# Substitutions in a minibinder for a fatty acid synthase-like protein

The target is a fatty acid synthase-like protein from Wasmannia auropunctata.

Target sequence: LDNHILAYRRYYCHKDKSYIILGGLGGFGLELTDWLIFRGARNVVLISRTGIKNGYQRMKVQLWKSYGVNVLIIKDIDVANIQDCEYLLRTAEKEGPVDAIFNLGVVLKDSVLKNQTAETFAESF

Starting binder sequence: MKRKVYLLKLKKKGRSFFEMLDIALALLEKLSEEDPNRIVAIINEGDGFLIAAFIRKKDGTPYTKEELVKEIKEFLGDDEEFEVKEITIH

A model of the two together, with the target as the first chain:
């Protein structure tokens, strides 16, 4: 793949938009959140089944907040449920227009479910 | 009015998730400069890297699937495998 294209990329995220991370308090979610913030994100919405449950998660969230990042944690969203998706989008939009949704912790079992989830979010915008 | 969401399926081919995300974001920015692309979902699944996004041409008109495939092939190169599905939102 063309390394030249990667070398020109400076900022991928917009400070006035929101970034939603499903499974955002998992180990990979924390890494992705760091990545997004490095690339300019300043409003992040982390979806977690339990919320913060260990000191590392708490430290990362506190660190990001200390940088002035708006960090919102929402528990127990079911992406197969349209009302939960609408609630998620409406809540995140209070922080800024939603730019991206990352699905890190939700297993989609077939292409029909993937298409339905994308359609549900797209219809809610 | 009909809106189209495109589901792009890329192959990781041993690249990390973040390498794939760099590629995907660069691709989306090349495809549309006037309207911000709205990424509806990025899904990490095995060797696949899936992106659902609203994508419009720089002049504001929608792509046909054939046009979008051509632009993606030009960006990624002939040796990269990908799939494009078009989903119409009512």
């Amino acid at each position: 793949l063309d390394n030249h294209i990667l070398a020109y990329r400076r900022y991928y995220c917009h400070k006035d938009k929101s970034y939603i991370i499903l499974g955002g308090l998992g180990g990979f979610g924390l890494e992705l959140t760091d990545w997004l913030i490095f690339r300019g994100a300043r409003n992040v919405v982390l979806i977690s089944r339990t919320g913060i449950k260990n000191g590392y998660q708490r430290m990362k969230v506190q660190l990001w907040k200390s940088y002035g990042v708006n960090v919102l944690i929402i528990k127990d969203i079911d992406v197969a449920n349209i009302q939960d998706c609408e609630y998620l989008l409406r809540t995140a939009e209070k922080e800024g227009p939603v730019d991206a949704i990352f699905n890190l912790g939700v297993v989609l079992k077939d292409s029909v479910l993937k298409n339905q989830t994308a359609e549900t979010f797209a219809e809610s915008f | 009015m009909k809106r189209k969401v495109y589901l792009l399926k890329l192959k990781k081919k041993g690249r990390s998730f973040f390498e794939m995300l760099d590629i995907a974001l660069a691709l989306l920015e090349k495809l549309s400069e006037e309207d911000p692309n709205r990424i509806v979902a990025i899904i990490n699944e095995g060797d696949g890297f899936l992106i659902a996004a609203f994508i419009r041409k720089k002049d504001g008109t929608p792509y046909t699937k054939e046009e979008l495939v051509k632009e993606i092939k030009e960006f990624l190169g002939d040796d990269e495998e990908f799939e494009v599905k078009e989903i119409t939102i009512h």

All structures and binding outcomes here are computed predictions, not measurements.

## Mutant 1

Would asparagine in place of Ala26, tyrosine in place of Leu28 and valine in place of Ala41 be a step backward for this binder?

Prediction: No, a step forward, and this becomes the best design so far. On the binder's first helix, Asn26 hydrogen-bonds to the backbone of target Arg9 and rests against Tyr11, where alanine had no lasting contact. Tyr28 grazes target Asp99, and Val41, on the second strand, meets target Ile101 more fully. The binder also repositions, and no single substitution can be credited.

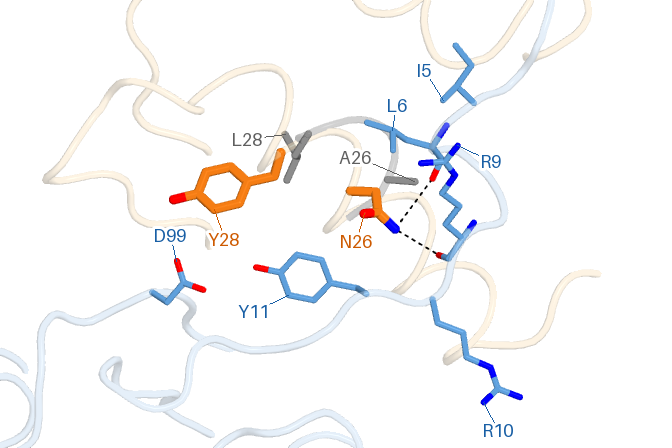
Asparagine in place of Ala26 and tyrosine in place of Leu28 near target Arg9, Tyr11 and Asp99, with old side chains gray, new ones orange and target residues blue. Each close-up shows one of several predicted models, with close polar atoms joined by dashes; the text goes by what most predictions agree on, which may be fewer bonds.

## Mutant 2

Are tyrosine in place of Phe17, isoleucine in place of Leu25 and leucine in place of Glu29 together enhancing, neutral or detrimental for affinity?

Prediction: Severely detrimental. No reliable bound arrangement emerges. The original helix residues touch target Phe28, Trp35 and Tyr11, with Glu29 hydrogen-bonding to Tyr11 and His14. Leucine cannot make those bonds, which may be part of the cost.

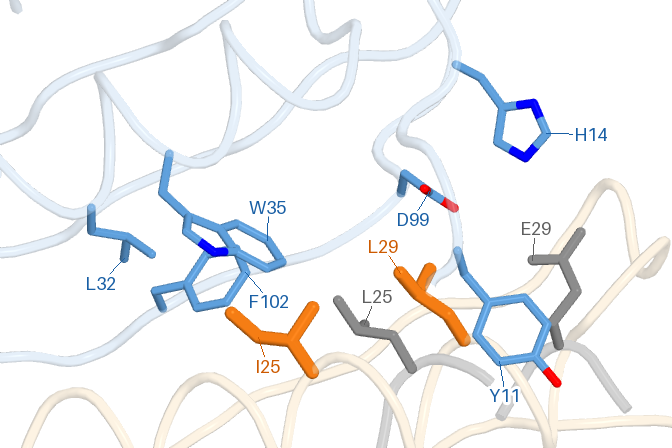
Isoleucine in place of Leu25 and leucine in place of Glu29, near target Tyr11, His14 and Trp35.

## Mutant 3

Are asparagine in place of Asp22, asparagine in place of Glu45 and aspartate in place of Glu80 likely to harm binding?

Prediction: Yes, likely very harmful. Asn22, on the first helix, still hydrogen-bonds to the target's backbone but lacks aspartate's salt bridge to target Arg39, a plausible cause. Strand residue Asn45 only brushes the target, and loop residue Asp80 gains a hydrogen bond to target Tyr8.

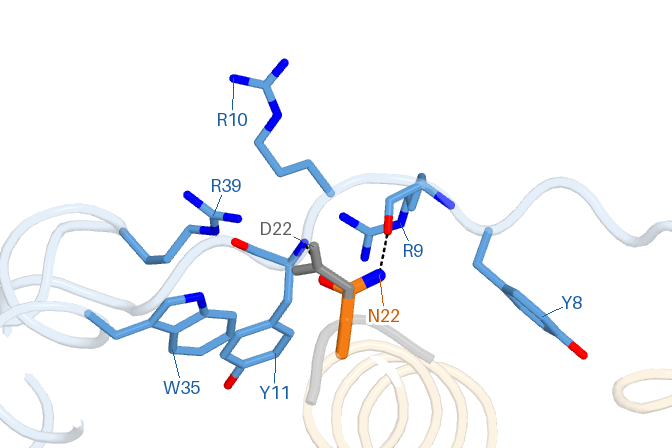
Asparagine in place of Asp22, near target Tyr11 and Arg39.

## Mutant 4

Could you let me know whether asparagine in place of Glu29 is likely to hurt the interaction?

Prediction: Yes, it likely hurts. Asn29 still lies against target Tyr11, but the hydrogen bonds to Tyr11 and His14 disappear. The shorter, neutral side chain probably cannot match glutamate's reach or strength as an acceptor.

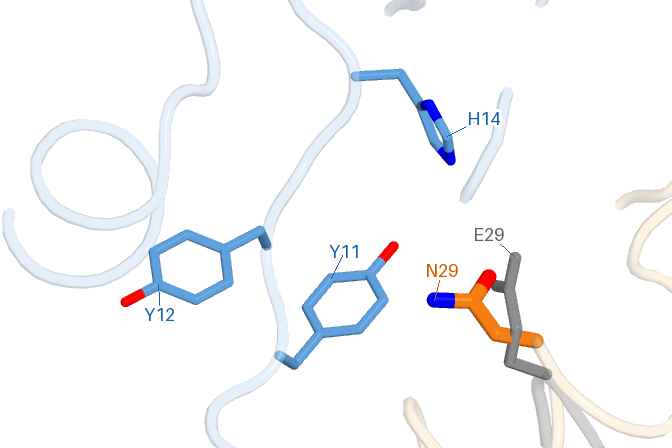
Asparagine in place of Glu29, near target Tyr11 and His14.

## Mutant 5

What does tyrosine in place of Glu29 do to binding?

Prediction: It weakens binding greatly. Tyr29 finds no stable partner, the binder moves, and its Asp22 loses the hydrogen bond to the backbone of target Tyr11. A bulky ring seems a poor stand-in for the carboxylate.

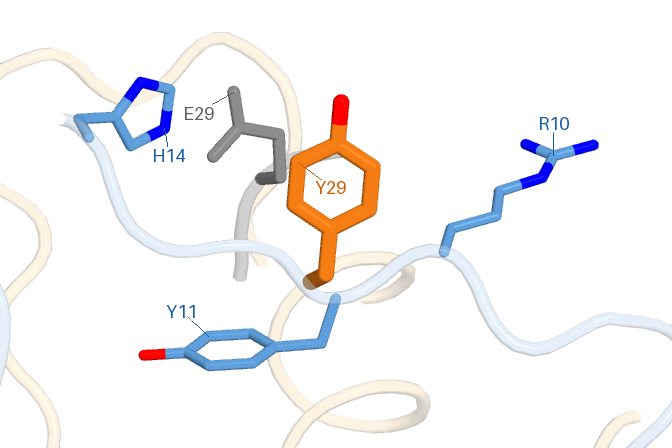
Tyrosine in place of Glu29, near target Tyr11 and His14.

## Mutant 6

Is arginine in place of Asn26 positive, negative or null for affinity?

Prediction: Strongly negative, most likely. Arg26 keeps the bond to the backbone of target Arg9 and spreads along Tyr8 through Tyr11, but binder Glu29 loses its bond to Tyr11. A long, positive side chain may sit poorly beside target Arg9 and Arg10, despite touching more surface.

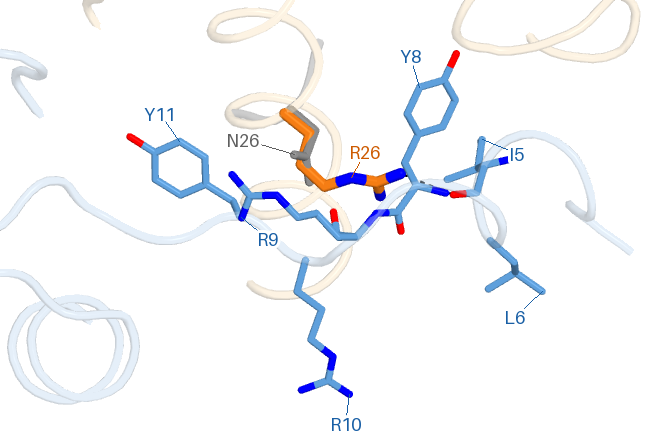
Arginine in place of Asn26, near target Tyr8, Arg9, Arg10 and Tyr11.

## Mutant 7

Would phenylalanine in place of Leu25 be a step backward?

Prediction: Yes, binding worsens. The ring keeps contact with target Trp35 but trades Tyr11 for Tyr12. The binder shifts, and its Asp22, Asn26 and Glu29 lose hydrogen bonds to target Arg9 or Tyr11. Extra bulk apparently pushes the helix out of register.

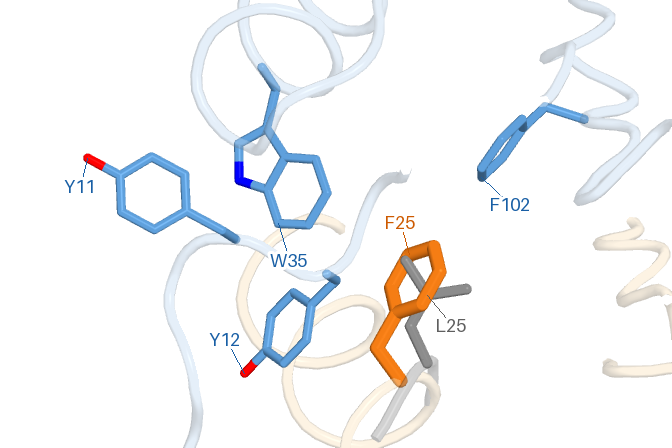
Phenylalanine in place of Leu25, near target Tyr11, Tyr12 and Trp35.

## Mutant 8

How would you classify glutamate in place of Asp22, valine in place of Ile39 and tryptophan in place of Val40: enhancing, neutral or detrimental?

Prediction: Highly detrimental. Glu22 preserves aspartate's contacts. On the second strand, the smaller Val39 lets go of target Val98 and Phe125, and Trp40 loses the backbone pairing with target Asp99. These changes suggest a loosened strand, though their effects cannot be separated.

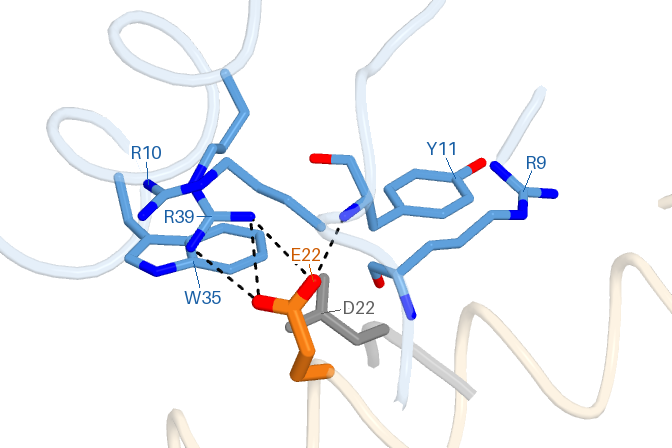
Glutamate in place of Asp22, near target Arg10, Tyr11 and Arg39.

## Mutant 9

Are valine in place of Phe17, serine in place of Leu21 and phenylalanine in place of Val40 likely to be harmful?

Prediction: Yes, likely very harmful. No trustworthy complex is obtained. Binder Phe17 and Leu21 normally cover target Phe28, Trp35 and Phe102, so smaller side chains could leave this hydrophobic patch exposed. Phe40 might also crowd the paired strands.

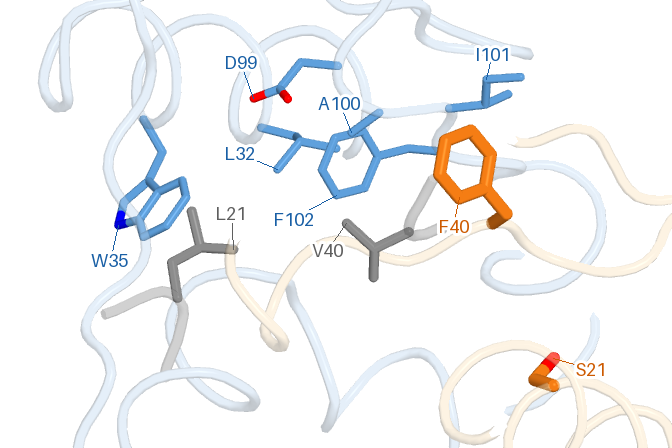
Phenylalanine in place of Val40 and serine in place of Leu21, near target Trp35, Ala100 and Phe102.

## Mutant 10

Could you tell me whether leucine in place of Val5, arginine in place of Ile39 and glutamate in place of Lys85 are likely to hurt the interaction?

Prediction: No, they should help, and this is now the best design so far. Binder Arg39 retains isoleucine's contacts with target Val98 and Ile101, adding a salt bridge to Glu93 and hydrogen bonds to the backbone around Phe121. Its long stem and charged tip seem suited to this mixed surface. On other strands, Leu5 meets target Ala118 and Glu119 instead of Ala122, and Glu85 skims Asn115. The gain belongs to the set.

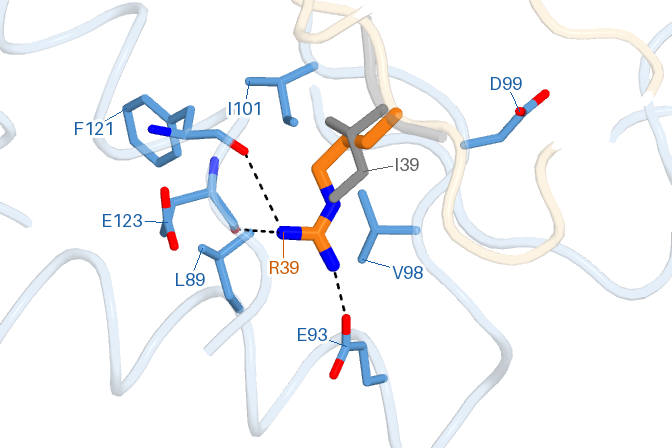
Arginine in place of Ile39, near target Glu93, Val98, Ile101 and Phe121.

## Mutant 11

What does isoleucine in place of Glu80 do to binding?

Prediction: Nothing notable; binding holds steady. Ile80 leans on target Tyr8, where glutamate had no lasting contact, but this loop contact seems to add little. The substitution is not kept.

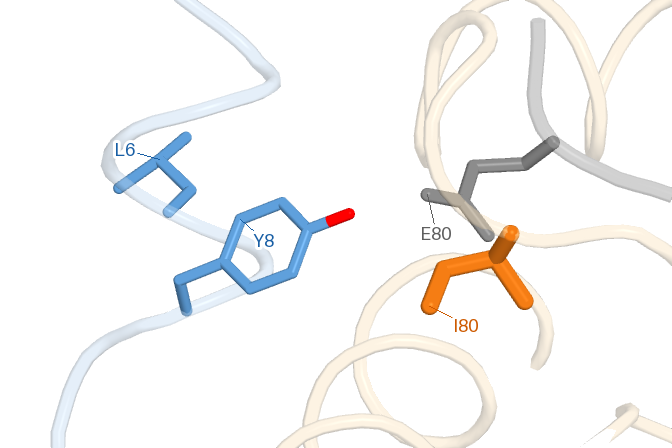
Isoleucine in place of Glu80, near target Leu6 and Tyr8.

## Mutant 12

Rate alanine in place of Asn26, glutamate in place of Lys30 and isoleucine in place of Arg39 as positive, negative or null for affinity.

Prediction: Very negative, most likely. Ala26 gives up the bond to the backbone of target Arg9, Ile39 gives up the salt bridge to target Glu93, and the binder shifts. Helix residue Glu30 gains a salt bridge to target Arg9, apparently too little compensation.

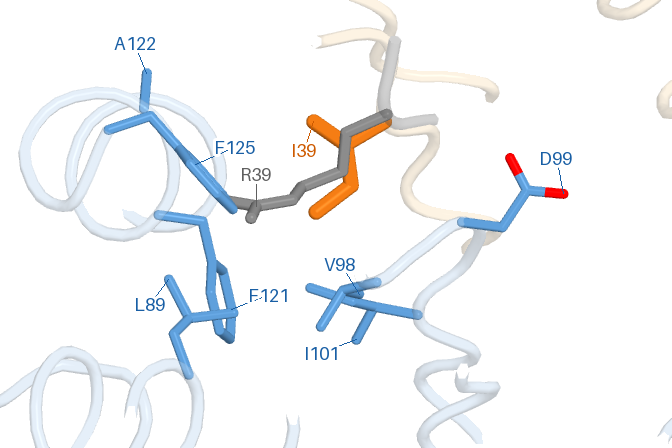
Isoleucine in place of Arg39, near target Val98, Ile101 and Phe125.

## Mutant 13

Would alanine in place of Arg38, alanine in place of Val41 and phenylalanine in place of Asn44 set this binder back?

Prediction: Yes, binding worsens sharply. Removing the loop arginine erases a salt bridge to target Asp99 and hydrogen bonds to Tyr11 and His14. Ala41 no longer reaches target Phe121 or Ala122. These losses probably outweigh the new contacts of Phe44 along target Phe102 through Leu104.

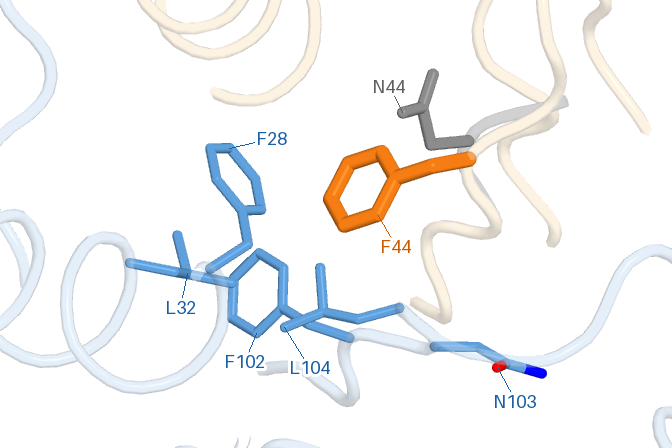
Phenylalanine in place of Asn44, near target Phe102, Asn103 and Leu104.

## Mutant 14

Are glutamine in place of Arg39, leucine in place of Phe54 and lysine in place of Glu80 enhancing, neutral or detrimental?

Prediction: Detrimental. Gln39 touches only target Phe125, forfeiting arginine's salt bridge and backbone bonds. Leu54, on the third strand, keeps target Ala122 and adds Phe125, while position 80 stays unengaged. The lost arginine is the likeliest cause, though it is not tested alone.

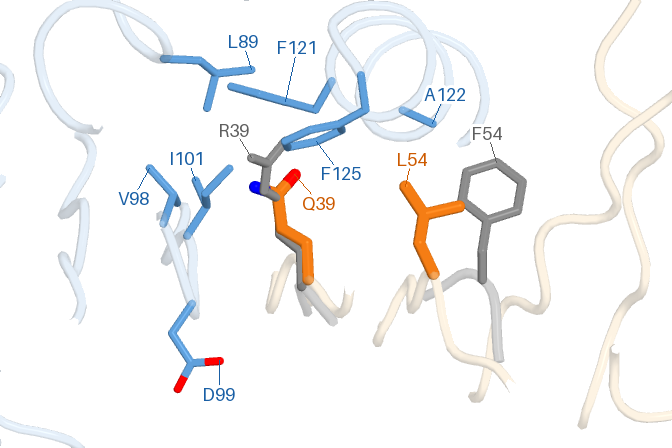
Glutamine in place of Arg39 and leucine in place of Phe54, near target Ala122 and Phe125.

## Mutant 15

Is tyrosine in place of Ile42 likely to be harmful to binding?

Prediction: Yes, likely harmful. Tyr42 preserves the strand pairing and the contact with target Phe102, and adds Ala100. However, binder Phe18, Asp22 and Asn26 lose contacts with target Phe28 or Tyr11, suggesting that the larger ring disturbs the helix.

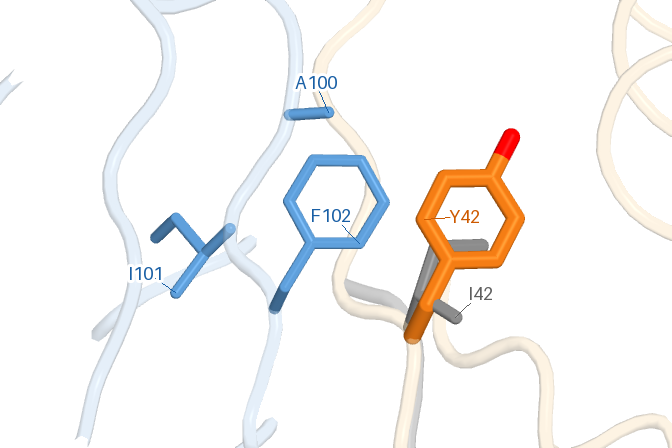
Tyrosine in place of Ile42, near target Ala100, Ile101 and Phe102.

## Mutant 16

Could you let me know whether isoleucine in place of Ala52 is likely to hurt the interaction?

Prediction: No, it should help, making this the best design so far. Alanine, on the third strand, scarcely reaches the target's helix, whereas isoleucine settles against Ala118, probably filling a gap. Binder Tyr28 also gains hydrogen bonds to target Asp99, although binder Arg3 loses a salt bridge to Glu123.

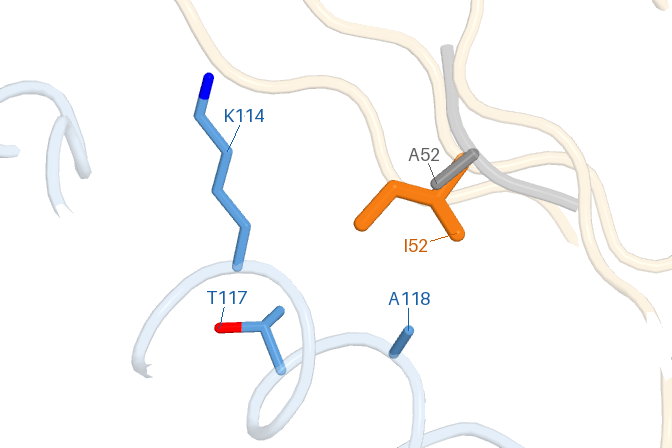
Isoleucine in place of Ala52, near target Lys114, Thr117 and Ala118.

## Mutant 17

What does methionine in place of Glu74 do to binding?

Prediction: It weakens binding. This second-helix position goes from grazing target Asn3 to bonding with it through the backbone. Elsewhere, binder Tyr28 and Arg39 lose some contacts. The local change does not explain the decline.

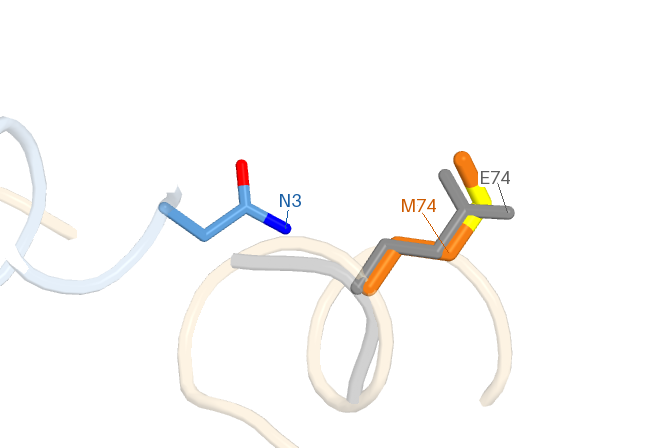
Methionine in place of Glu74, near target Asn3.

## Mutant 18

Is methionine in place of Asp22 positive, negative or null for affinity?

Prediction: Strongly negative, most likely. Met22 lies against target Trp35 but loses the salt bridge to target Arg39 and the bond to the backbone of Tyr11. Binder Asn26 also releases target Arg9 and Tyr11. Aspartate appears to anchor this part of the helix.

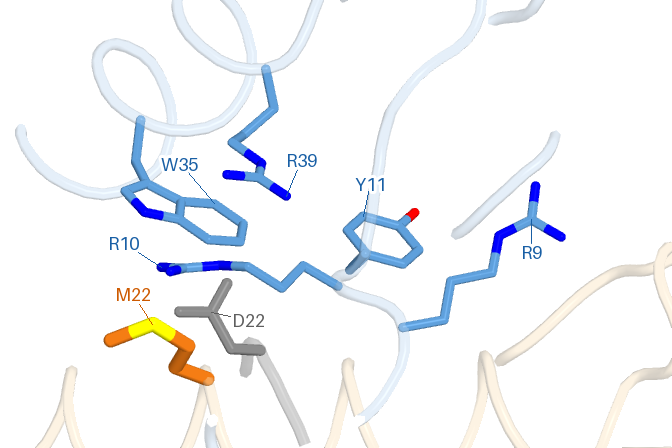
Methionine in place of Asp22, near target Tyr11, Trp35 and Arg39.

## What this target wants

The best design overall is mutant 16, which also carries the substitutions of mutants 1 and 10. It is predicted to bind far better than the starting design, with a confidently modelled interface.

Final sequence: MKRKLYLLKLKKKGRSFFEMLDIALNLYEKLSEEDPNRRVVIINEGDGFLIIAFIRKKDGTPYTKEELVKEIKEFLGDDEEFEVEEITIH

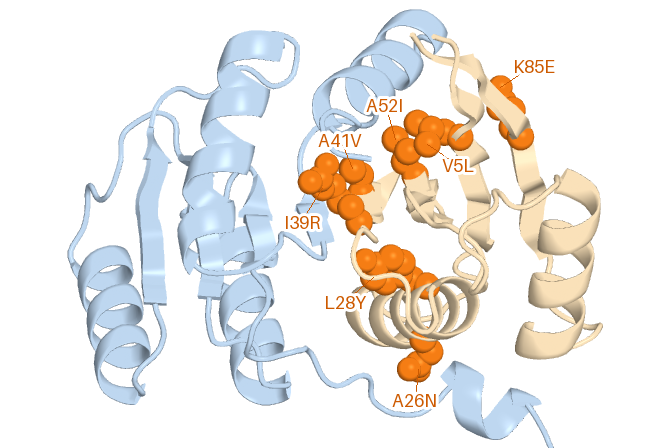
The final complex, with the target pale blue, the binder pale orange and side chains that differ from the start as orange spheres.

On the binder's first helix, the predictions favor hydrophobic Phe17, Phe18, Leu21 and Leu25 over the target patch around Phe28, Trp35 and Phe102. Beside them, they favor precisely sized polar groups: Asp22 for target Arg39, Asn26 for the backbone around target Arg9, and Glu29 for target Tyr11 and His14. Binder Tyr28 and Arg38 both engage target Asp99.

The binder's second strand pairs with the target from Asp99 to Asn103. Here the favored designs have compact, branched side chains at positions 40 to 42 and an arginine at 39 that reaches target Glu93. On the third strand, isoleucine at 52 is preferred to alanine against target Ala118.

The predictions argue against aromatic rings at binder positions 25, 29 and 42, arginine at 26, and removing the negative charge at 22 or 29. Added contacts tend not to pay when they unsettle the hydrogen bonds around target Tyr11.